Nanobody design against a bacterial cupin

The target was a bacterial protein containing a cupin type-2 domain. Its binding site centered on a loop near the N-terminus and the strand that follows, with neighboring strands and loops at the edges.

Target sequence: MADDYLPAIPTVQVDDDRVRVTEWRIPKGAATGWHRHEMAYVVVPIEGGRLKIAGPNGDSPAEMVAGQSYSRPLGVEHNVINDDDHDIVFIEVEMKG

Starting nanobody: QVQLQESGGGLVQPGGSLRLSCAASGSISSLIAMGWYRQPPGKQREWVATIMSSGKIFYADSVKGRFAISRDNAKNTVYLQMNDLKPEDTAVYYCNAISRREASWGQGTQVTVSS

A model of the two together, with the target as the first chain:
């Protein structure tokens, strides 16, 4: 279960007193891994696609659309799985304050 | 804070074999996976193989049956045994190491398959 998926590739671009900015590249069939967000964050999709979001209440489909950013509060807990046939890429901006 | 050092690249004839090595040092206790990517001439970097800290292994379809990834935990070293090499395997091969929040990359090692 914990190792069901190839892991996504996180690249930290910024990590200062105010924000942490990470590019996530998720290859076909890969996933971020189960995690809980300790900070509120913004997602900025670069390359979109179909996702499966595994959460405490089950799995749901989702779609990430390039250029259509969104935000989430701290405390979100999930595993983000690429359910498409190409890389999905997004920028995650976590706010420290 | 993970340092990776690749070795083992070179020139080989079609049908030949090479073994790549990637030694990891630094903050390695938090790693969840190590693996290999490659960048063919003029193309984007593509995934090749990954070994999870649990020992579970993943391969790209293009290399299944020809390449084998393995790990020596005592040396913190991951290997890629490449057999039955073809001209299309020519690329710079990059080792990577993945933790929950960050990936680290080696400098790359050139593999050239040419008659």
């Amino acid at each position: 279960m914990a190792d069901d998926y190839l892991p996504a590739i996180p690249t930290v671009q910024v990590d200062d007193d105010r924000v942490r900015v990470t590019e996530w590249r998720i290859p076909k069939g890969a996933a971020t891994g189960w995690h809980r967000h300790e900070m509120a964050y913004v997602v900025v999709p670069i390359e979109g696609g179909r996702l499966k979001i595994a959460g405490p209440n089950g799995d749901s489909p989702a779609e990430m659309v390039a250029g259509q950013s969104y935000s989430r509060p701290l405390g979100v807990e999930h595993n983000v799985i690429n359910d498409d046939d190409h890389d999905i890429v997004f920028i995650e901006v976590e706010m420290k304050g | 804070q993970v340092q990776l050092q690749e070795s083992g690249g070179g020139l080989v004839q079609p049908g030949g074999s090479l073994r790549l090595s990637c030694a990891a040092s630094g903050s390695i206790s938090s790693l969840i996976a190590m693996g290999w990517y490659r960048q063919p001439p003029g193309k984007q970097r593509e995934w090749v193989a990954t070994i999870m800290s649990s020992g579970k292994i993943f391969y790209a379809d293009s290399v299944k049956g020809r390449f084998a990834i393995s790990r020596d935990n005592a040396k913190n070293t991951v290997y890629l045994q490449m057999n039955d090499l073809k001209p299309e395997d020519t690329a710079v091969y990059y080792c990577n190491a993945i933790s929950r929040r960050e990936a680290s990359w080696g400098q790359g090692t050139q593999v050239t398959v040419s008659s």

Residues are numbered sequentially along each chain, without an antibody scheme. All structures and binding effects here came from computational prediction, not from experiments. Each round made replacements in the parent, meaning the best nanobody up to that point.

1. S54G in CDR2 with I98W in CDR3 was predicted to be strongly deleterious. In the parent, S54 hydrogen-bonded to target D3 and I98 rested on target P7. Glycine removed the hydroxyl and tryptophan added considerable bulk, but the variant had no reliable pose to show which mattered.

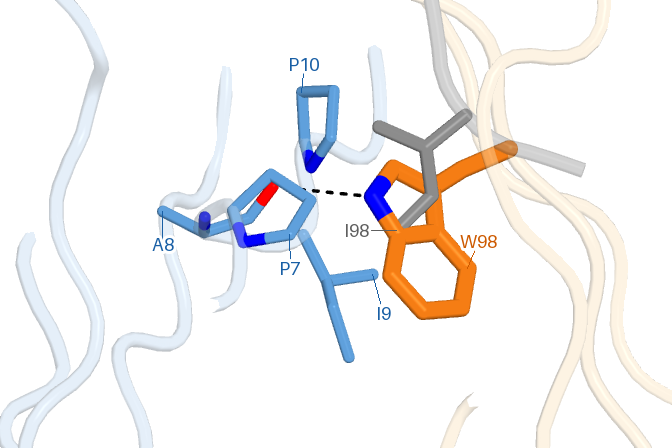
I98W beside target P7, A8, I9 and P10, with the old side chain gray, the new one orange and target residues blue. The close-ups each come from a single predicted structure, whose polar contacts are dashed; the description keeps to bonds found in a majority of the models.

2. K56H in CDR2 with A103G in CDR3 was expected to hurt badly. K56 had lain against target D3 and hydrogen-bonded to its backbone, while A103 made a backbone-to-backbone hydrogen bond with target P10. No dependable complex emerged. Histidine's shorter reach or glycine's flexibility could have been responsible.

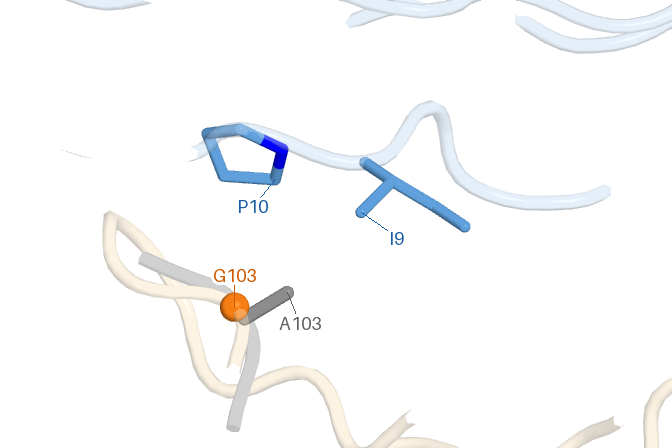
A103G near target I9 and P10.

3. I98W with E102N, both in CDR3, gave a poorer predicted binder. W98 extended the old contact with target P7 to I9 and P10, and N102 kept the packing on target V12 while adding a hydrogen bond to its backbone. Other gains included binder Y37 against target R25. However, binder R101 lost its salt bridge to target E94, and binder A103 and W105 lost their packing on target P10 and I9. Those losses may have outweighed the gains.

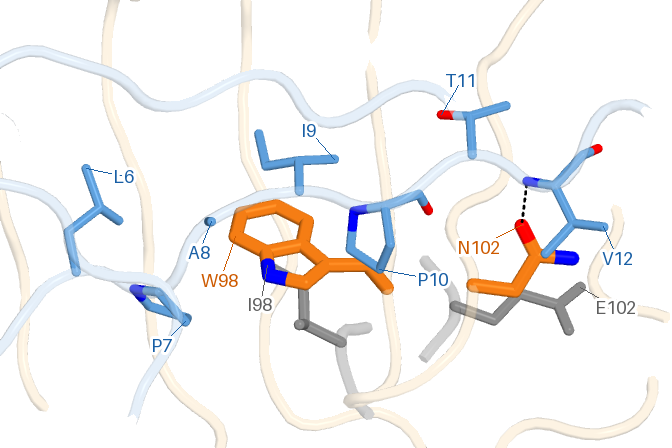
I98W and E102N along target L6 through V12.

4. M52E in CDR2 with R100D in CDR3 was predicted to be very harmful. M52 had touched target D3 and P7, and R100 had leaned on target H35. The variant could not be placed with confidence. Both replacements introduced negative charge, which plausibly suited this acidic target poorly, especially near its D3.

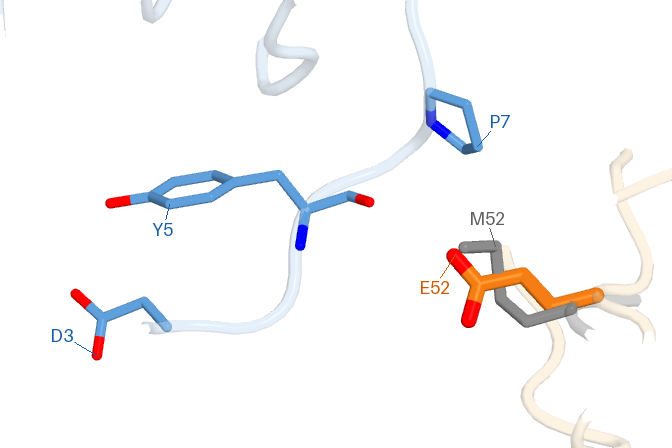
M52E near target D3, Y5 and P7.

5. I98W alone made a much poorer predicted binder. The isoleucine contact with target P7 gave way to an uncertain pose, suggesting that the starting interface did not readily accommodate an indole ring. This replacement could therefore have accounted for round 1 without any contribution from S54G.

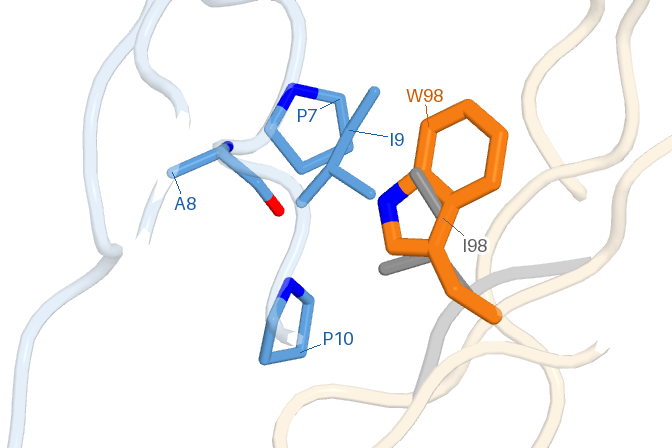
I98W next to target P7, A8, I9 and P10.

6. R101A in CDR3 was predicted to be neutral. The arginine had formed salt bridges with target E92 and E94, but also sat near the positively charged target R20. Alanine merely grazed target P10, V12 and T22. Attraction and repulsion may have roughly cancelled in the parent, so the starting design was retained.

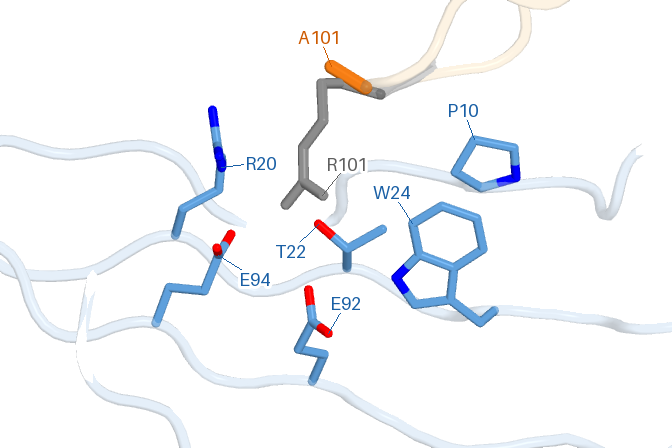
R101A among target P10, R20, T22, W24, E92 and E94.

7. M52I in CDR2 with I98W was predicted to be beneficial, and this variant became the parent. I52 kept the contact with target P7 and touched target D4 instead of D3. W98 lay along target P7, A8, I9 and P10 and hydrogen-bonded to the backbone of P7 and A8. Binder I32 also reached target P7, and framework Y37 gained packing on target R25 and a hydrogen bond to target D87, although binder S54 lost its bond to target D3. Comparison with round 5 showed that M52I changed how the tryptophan fared. Perhaps the shorter, branched side chain let the target loop settle against the ring, but M52I was never tried alone.

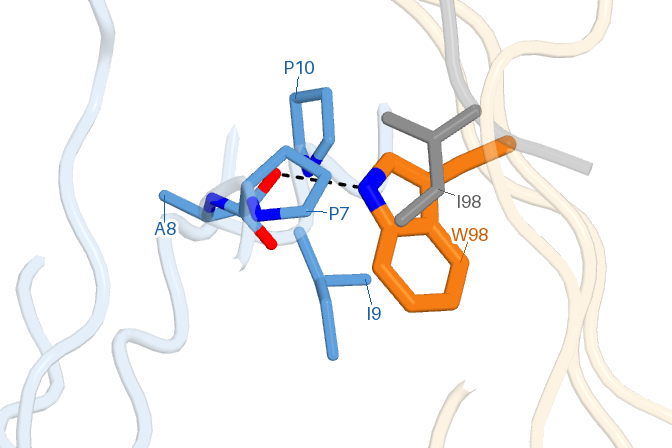
I98W with target P7, A8, I9 and P10.

8. I32Q in CDR1 with S99N in CDR3 was expected to hurt severely. I32 had supplied a nonpolar contact with target P7, whereas S99 only brushed target P10. No trustworthy pose remained. A polar amide may have been a poor partner for the proline ring, though the asparagine's effect could not be separated.

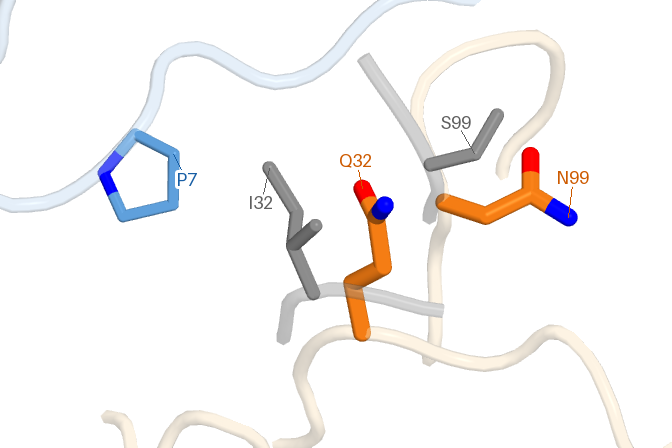
I32Q and S99N, with target P7.

9. F58Y in CDR2 with the reversion W98I was predicted to be highly deleterious. F58 had packed against target Y5 and L6, and W98 had covered target P7 through P10. Isoleucine offered less surface and no side-chain hydrogen-bond donor. Still, with two replacements and no convincing pose, the loss could not be assigned to it.

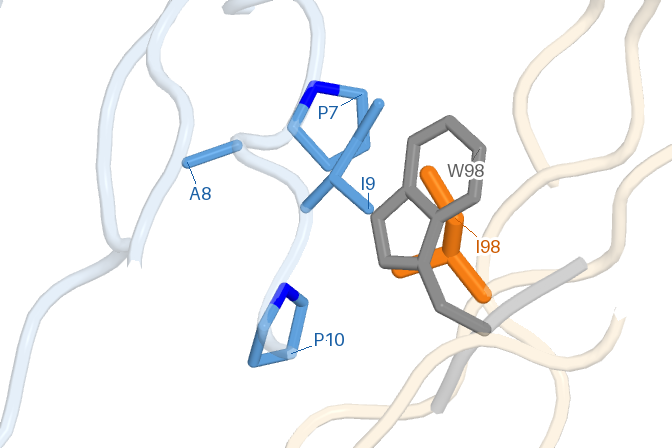
W98I beside target P7, A8, I9 and P10.

10. F58V alone yielded a far poorer predicted binder, with no well-defined complex. Valine is hydrophobic too, but it was probably too small to span target Y5 and L6 as the phenyl ring had.

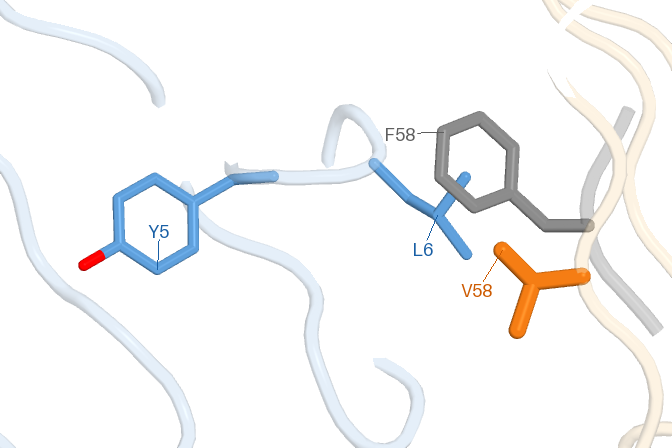
F58V near target Y5 and L6.

11. R101G was predicted to be very harmful. In this parent, R101 hydrogen-bonded through its backbone to target R20, despite their like charges, and the glycine variant had no secure pose. Since alanine had been tolerated, extra CDR3 flexibility seemed a likelier cause than loss of charge, although round 6 used a different parent.

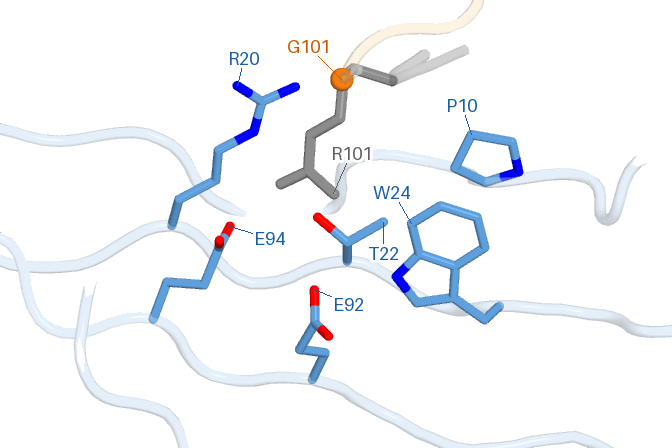
R101G among target P10, R20, T22, W24, E92 and E94.

12. A103W was expected to hurt greatly. Alanine had sat against target P10, with the two backbones hydrogen-bonded, and the variant could not be positioned reliably. A large ring probably obstructed that close approach. Glycine had also fared badly here, though only as part of a pair.

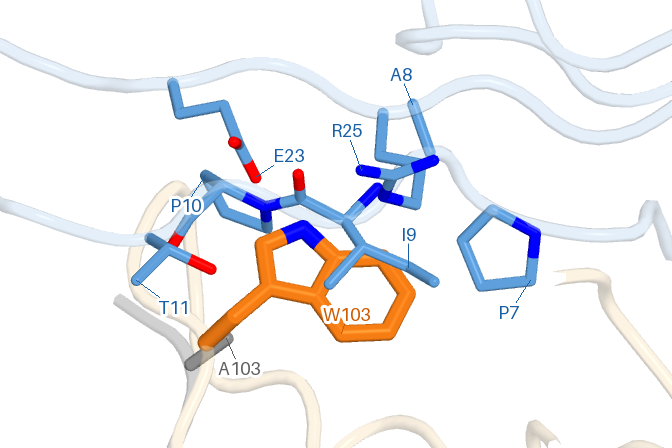
A103W laid onto the parent's pose, with target P7 through T11, E23 and R25.

13. F58Y by itself was predicted to be strongly deleterious and left the pose unresolved. It added only a hydroxyl to the ring that met target Y5 and L6, so that group may have lacked room or a polar partner. Together with round 10, this suggested a narrow preference for phenylalanine. It also meant that round 9 said little about W98I.

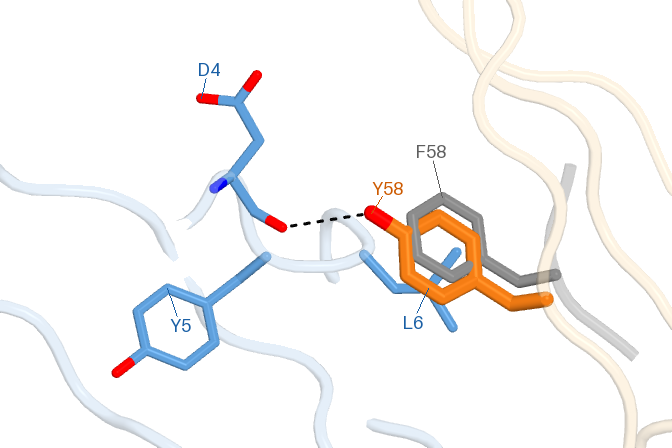
F58Y near target D4, Y5 and L6.

14. N96L with E102V, both in CDR3, produced a much poorer predicted binder, again without a credible pose. N96 had only skimmed target I9, and E102 was barely in reach of target P10 and V12. Such light contacts did not explain so large a loss.

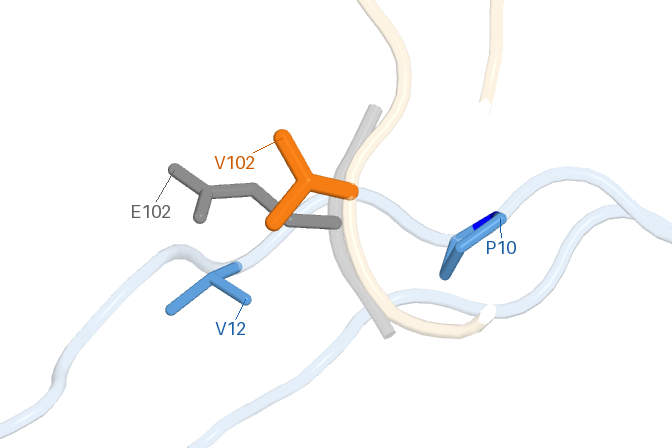
E102V near target P10 and V12.

15. E102N alone was predicted to be helpful and was carried forward into the new parent. Where glutamate had hardly engaged target P10 and V12, asparagine packed against V12 and hydrogen-bonded to its backbone. The shorter, neutral amide can donate a hydrogen bond, which likely suited this exposed strand edge. The same bond had appeared in round 3, whose variant differed from this one only in having methionine at binder position 52.

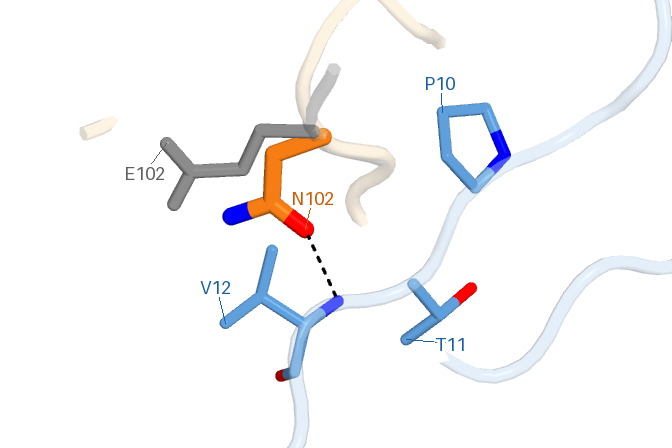
E102N beside target P10, T11 and V12.

16. T50I with F58V, both in CDR2, was expected to hurt substantially. Residue 50 moved from target L6 to P27, and V58 kept target L6 but no longer reached Y5. Binder A103 gained contact with target T11. Meanwhile, binder W47 lost target L6, binder S54 lost a hydrogen bond to target D4, and binder D61 lost a salt bridge to target K28. The grip on the N-terminal loop appeared to loosen, consistent with round 10, leaving the effect of T50I itself unknown.

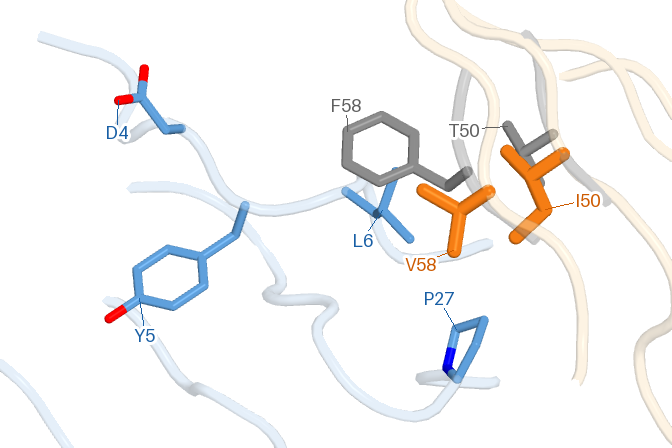
F58V and T50I near target D4, Y5, L6 and P27.

The best design was that of round 15, carrying M52I, I98W and E102N. It was a far better predicted binder than the start and had a confidently modelled interface.

Final nanobody: QVQLQESGGGLVQPGGSLRLSCAASGSISSLIAMGWYRQPPGKQREWVATIISSGKIFYADSVKGRFAISRDNAKNTVYLQMNDLKPEDTAVYYCNAWSRRNASWGQGTQVTVSS

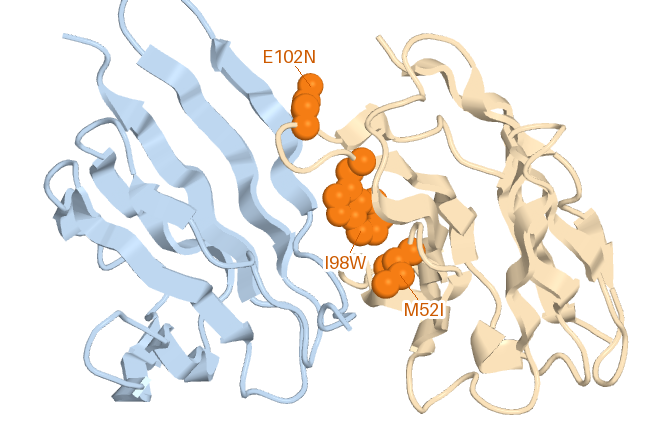
The whole final complex, with the target pale blue, the binder pale orange and side chains that differ from the start as orange spheres.

For this target, the predictions favored a largely nonpolar surface along its Y5 through P10, followed by hydrogen bonds to the backbone of its strand. On the binder, that meant phenylalanine at 58, with W47 and T50, around target Y5 and L6. It also meant tryptophan at 98 across target P7 through P10, paired with isoleucine at 52, with I32 nearby. Along the strand, the models favored a small alanine at binder 103 against target P10 and asparagine at 102 for the backbone of target V12. Framework Y37, Q44, D61 and W105 added polar contacts with target D87, E47, K28 and T11, respectively, but were never varied.

The predictions argued against valine or tyrosine at binder 58, glycine at 101, tryptophan at 103, and tryptophan at 98 while methionine remained at 52. Acidic residues at 52 and 100 and glutamine at 32 were also disfavored, with less certainty because they were tried only in paired replacements.